Biochemist: The target is a cysteine hydrolase family protein from the Rhizobium/Agrobacterium group: PFFVSGTEGAEIIPNIAPQHGEAVVTKRYPNSFRETELASLLSSAGVDEVTVIGAMSHMCIDATARAASDLGSKTTVVEDACATRDLEFRGEVVPAAKVHAAYMSALAFGYGQVVSTRDYLAK

The starting design is a 68-residue minibinder: MSRRTRRAVLLVDAPDDPDVEAPVPIALPDSSGVGISGPDEMRELVDPDEWERMLRAADEVLRDVRSA

How does it sit?

Structural biologist: Its first strand pairs with the target's strand around E49 to I53, and its second with target A23 to K27. Its last helix lies across target I53, V78, A81 and Y120. All structures and binding effects here are computed, not measured.

Biochemist: What's the likely effect of S31L + L45G + V46F on the binder?

Structural biologist: Likely no real change. F46 adds target A83 to valine's contacts with M56 and T84, while G45 nearly lets go of target R85 and L31 finds no steady partner. Gains and losses may cancel.

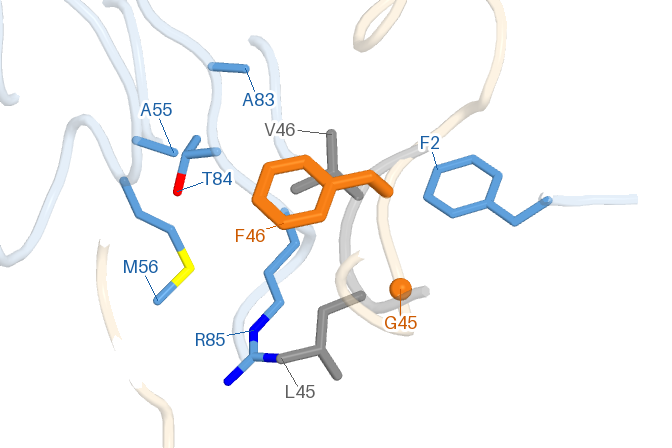
V46F and L45G near target M56, A83, T84 and R85, with old side chains gray, new ones orange and target residues blue. In every panel, a dashed line is a polar contact in that particular model; the description keeps to bonds found in a majority of the models.

Biochemist: Does V46L + E60A favour binding or disfavour it?

Structural biologist: Neither, the predictions suggest. L46 trades target M56 for A83 and keeps T84, while the shorter A60 only grazes target T117. The parent stays.

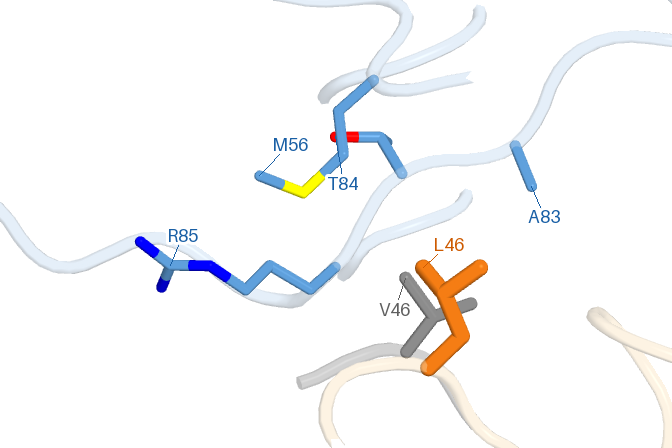
V46L beside target M56, A83, T84 and R85.

Biochemist: Is the A14L variant a weaker or stronger partner?

Structural biologist: Neither, as modelled. Alanine rests against target C60, whereas leucine merely brushes A55, so the extra bulk buys no packing.

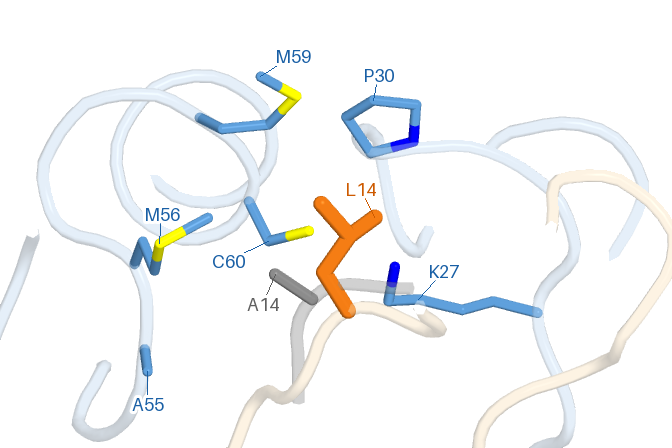
A14L with target A55, M56, M59 and C60.

Biochemist: Is L11I + D13V + A57I deleterious?

Structural biologist: Yes, severely so in the prediction. I11 still meets target I53, V13 loses a backbone hydrogen bond to target K27, and I57 adds target T117 to D80 and A81. Binder V9 and V12 lose packing against target T51 and T64, respectively. Branched side chains might disturb the fit, but no single edit can be blamed.

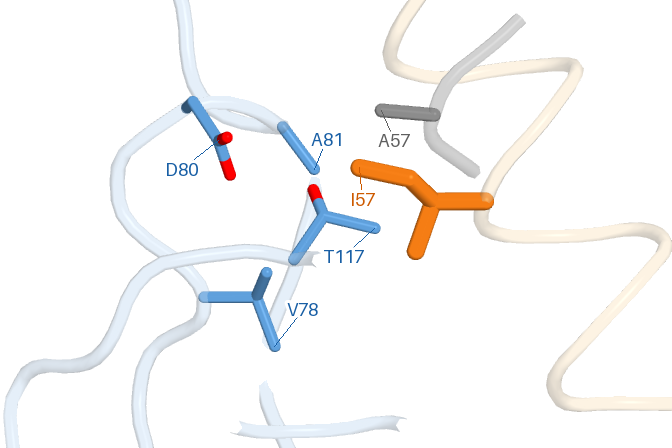
A57I among target V78, D80, A81 and T117.

Biochemist: What should we expect from L11T + A22G?

Structural biologist: Likely little change in binding, though the pose shifts. Threonine keeps leucine's contact with target I53, while G22 loses the backbone pairing with target K27. That pairing seems dispensable here.

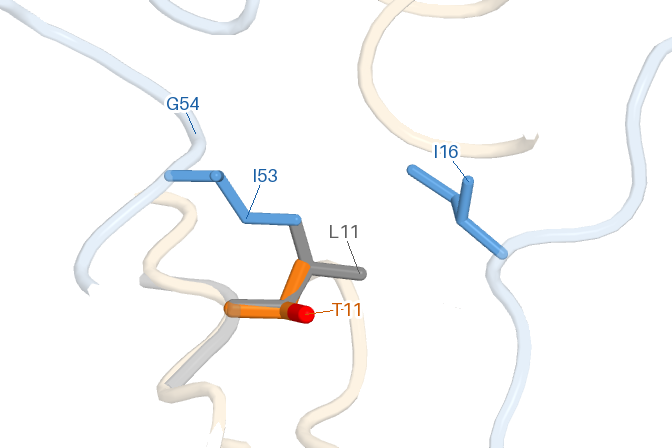
L11T near target I16, I53 and G54.

Biochemist: Does R6I + R66Q help or hurt?

Structural biologist: Neither, by computation. I6 loses the hydrogen bond to target A45 but keeps the backbone bonds to D48 and E49, which need no particular side chain. Q66 gives up arginine's hydrogen bonds to target A17 and Q19 and its salt bridge with E22, apparently at little cost.

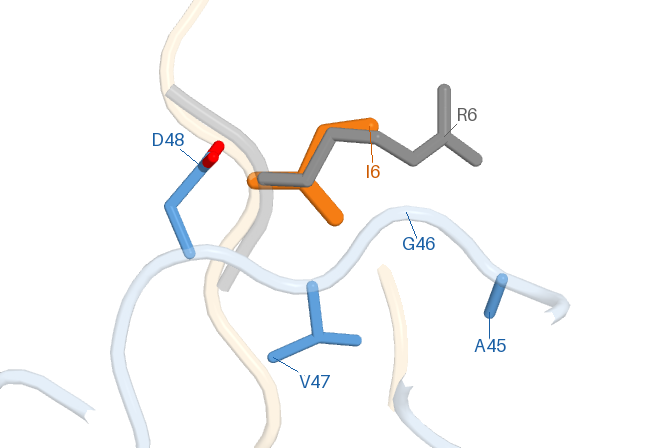
R6I alongside target A45, G46, V47 and D48.

Biochemist: Is A22Q + V61A weaker or stronger?

Structural biologist: Weaker, in the model. Q22 loses the pairing with target K27, and A61 keeps only Y120 of the target's hydrophobic I53, V78 and Y120 patch. Since the A22G candidate tolerated losing that pairing, I suspect the smaller side chain at 61, though it isn't isolated.

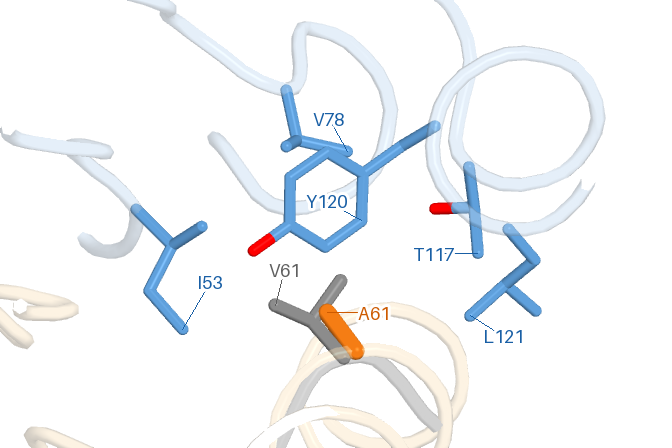
V61A facing target I53, V78 and Y120.

Biochemist: Is R7W + P15S + R66H harmful to binding?

Structural biologist: Yes, it is predicted to be. W7 lies against target E49 but loses the hydrogen bond to Y120, and neighbouring binder R6 loses bonds to target A45 and D48. S15, like proline, hardly reaches the target, and H66 retains only packing with target Q19. The R66Q candidate lost more at 66 without penalty, so the disturbed start of the first strand may matter more.

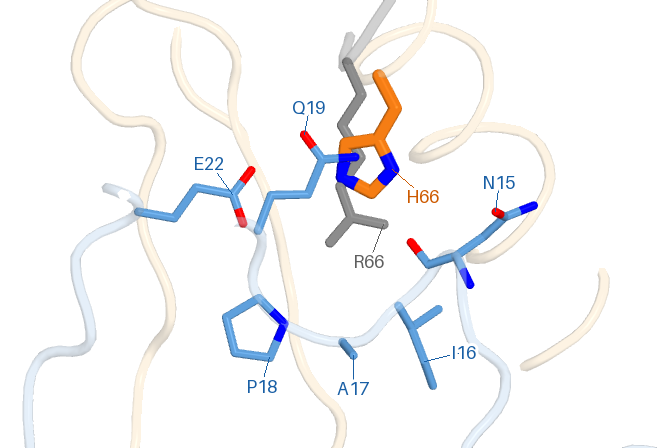
R66H near target A17, Q19 and E22.

Biochemist: What's the likely effect of D59G?

Structural biologist: Likely no real change. Aspartate's packing against target P14 fades to a glancing contact, which suggests it contributes little.

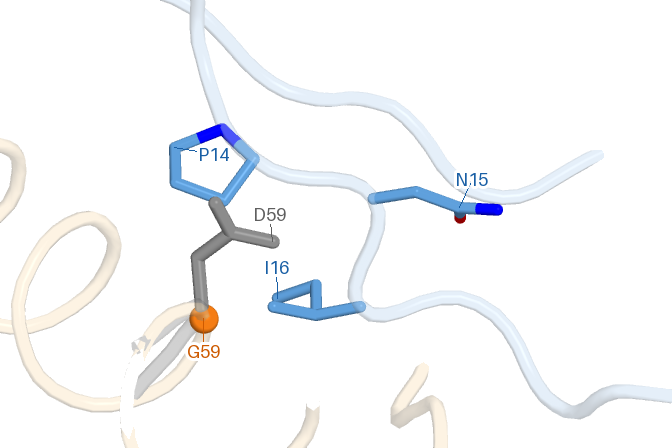
D59G beside target P14, N15 and I16.

Biochemist: Does V46P + R66F favour binding or disfavour it?

Structural biologist: It strongly disfavours predicted binding. P46 keeps target M56 and T84 and adds A83, while F66 has no stable contact. Binder R53 also loses its hydrogen bond to target C82. Proline might strain the loop, or phenylalanine might suit arginine's polar surroundings poorly, but the contacts don't explain so large a loss.

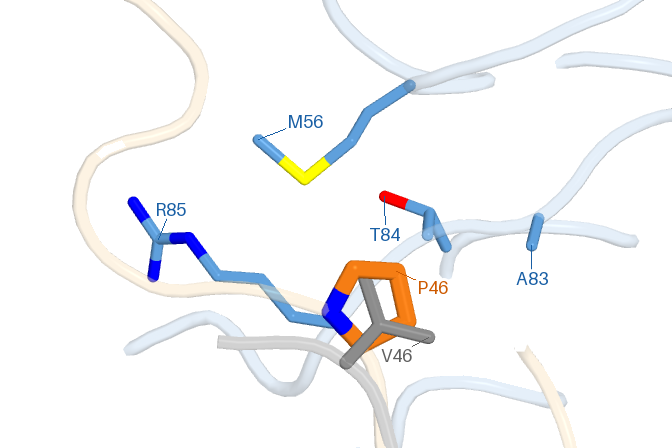
V46P near target M56, A83, T84 and R85.

Biochemist: Is I26S + L45V + E52S a weaker or stronger partner?

Structural biologist: Apparently neither, in the model. The pose shifts, and S26 loses both backbone pairing with target A23 and packing against A23, V25 and L38. V45 still meets target R85, and S52 removes a negative charge near target E11. That relief might offset the loss, though other candidates lose the same repulsion without improving.

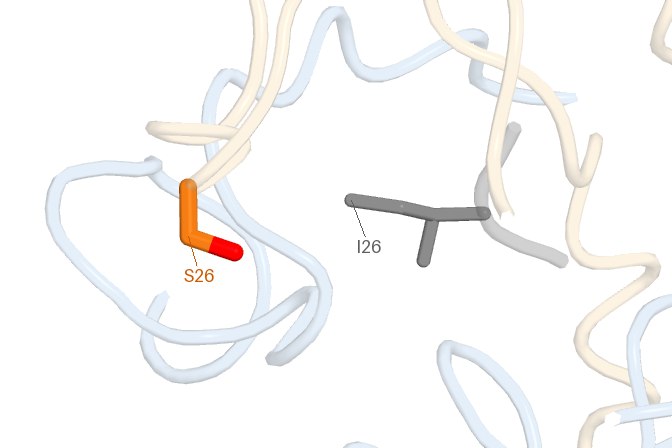
I26S, with the old binder laid onto the new pose and no target residue close enough to draw.

Biochemist: Is P23R deleterious?

Structural biologist: No, it is expected to be neutral. Arginine settles against target V24, which proline only skims, but its charge finds no partner. The starting design remains the parent.

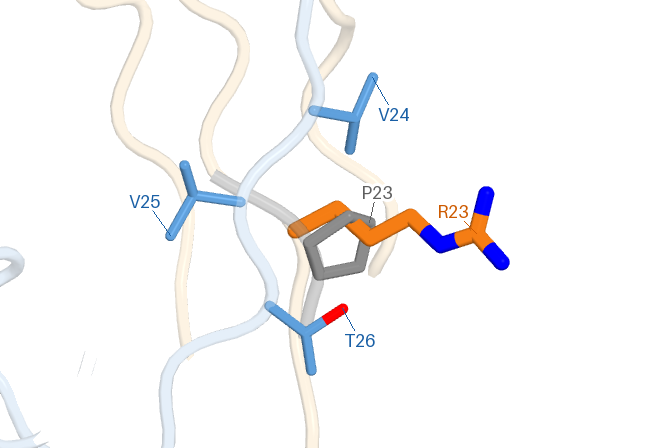
P23R alongside target V24, V25 and T26.

Biochemist: What's the likely effect of D13L + P25Y?

Structural biologist: Likely a gain in binding, making this the new parent. L13 gives up the backbone bond to target K27 and lies loosely by G54 and A55. Y25 packs against target V24, which proline scarcely reaches. Binder D16 also gains packing with target M56 and a hydrogen bond to H58, although binder V12 leaves target C60 and T64. Removing a charge from one strand and a proline from the other may improve their seating, but the effects can't be separated.

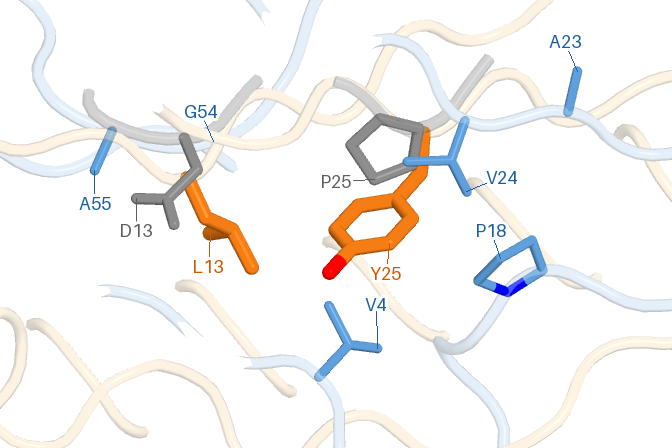
D13L and P25Y with target A23, V24, G54 and A55.

Biochemist: Does R4S favour binding to the target?

Structural biologist: It makes no real difference to the prediction. Both residues only brush target D48, so the positive charge seems to add little. The parent keeps R4.

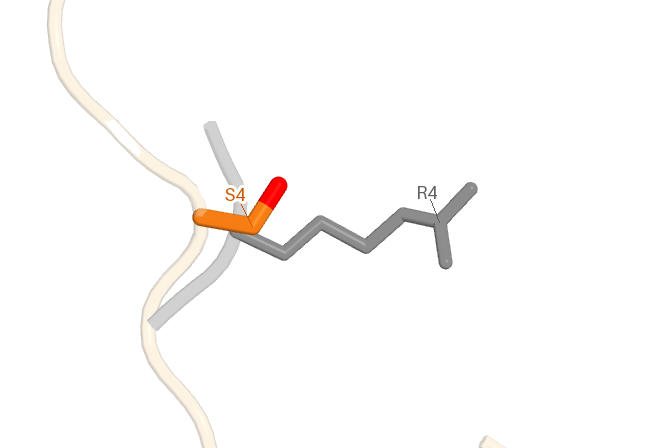
R4S, with no target residue close enough to draw.

Biochemist: Is V46L + L55E + A58G weaker or stronger?

Structural biologist: Stronger, as predicted, and all three edits carry forward. L46 adds target A83 to T84. E55 meets target F3, where the parent's leucine has no steady contact, and G58, like alanine, barely reaches target I53 and A81. Binder L11 and L13 also gain F3, perhaps because glycine leaves room. V46L appeared in a neutral candidate earlier, so I can't assign it the credit.

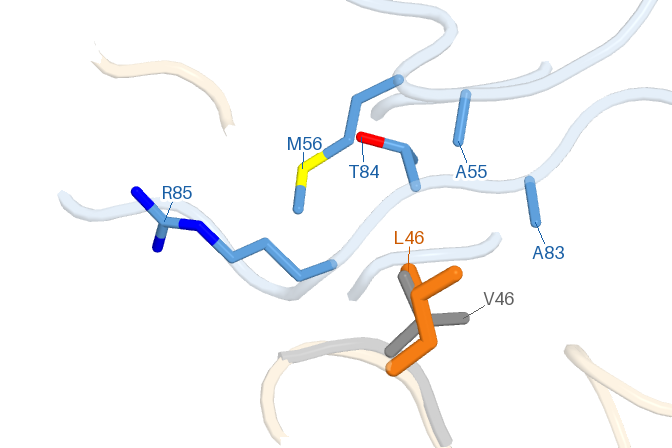
V46L near target A55, M56, A83 and T84.

Biochemist: Is V34P deleterious?

Structural biologist: No, it is predicted to be advantageous, and it joins the parent. Proline loses valine's contact with target P18, and binder L11 and L13 lose target F3, while binder L28 gains a backbone hydrogen bond to target E22. Proline may stiffen the loop in a useful shape, since its own contacts don't explain the gain.

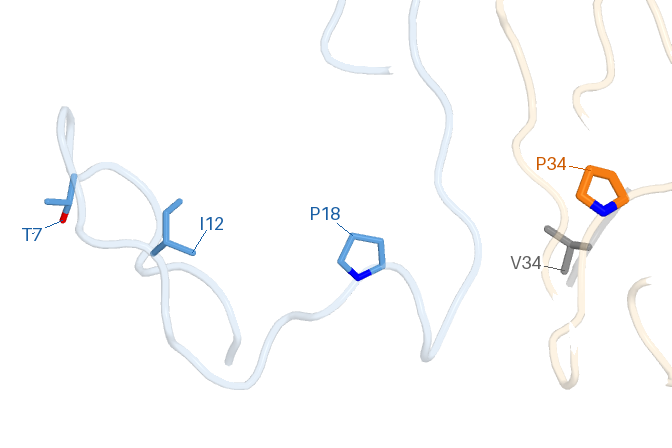
V34P with target T7, I12 and P18.

Biochemist: Which design is best overall?

Structural biologist: The one carrying D13L + P25Y + V34P + V46L + L55E + A58G, with a confidently modelled interface and far better predicted binding than the start: MSRRTRRAVLLVLAPDDPDVEAPVYIALPDSSGPGISGPDEMRELLDPDEWERMERAGDEVLRDVRSA

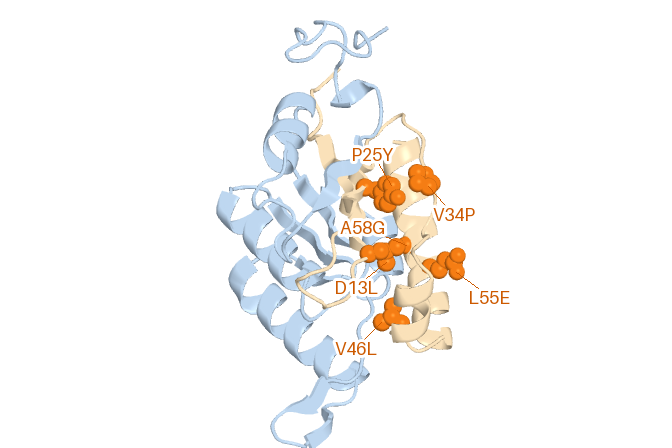
The final complex, with the target pale blue, the binder pale orange and side chains that differ from the start as orange spheres.

Biochemist: What does this target want from a binder?

Structural biologist: The predictions favour two paired strands. Binder positions 6 to 14 run along target D48 to A55, with hydrophobic V9, L10 and L11 against the target, while 22 to 26 pair with target A23 to K27. Leucine at 13 and tyrosine at 25 help as a pair. On the helix, M54 covers target A81 to A83, and a valine-sized hydrophobe at 61 meets target V78 and Y120. Polar anchors include binder R7 to target Y120, R53 to the backbone of target D80 and C82, and D16 to target H58 and R85. Proline is favoured at binder 34, and L46, E55 and G58 are favoured together.

The predictions argue against L11I + D13V + A57I and V46P + R66F most strongly. They also suggest caution about shrinking V61 or putting tryptophan at 7, although each of those edits comes with others.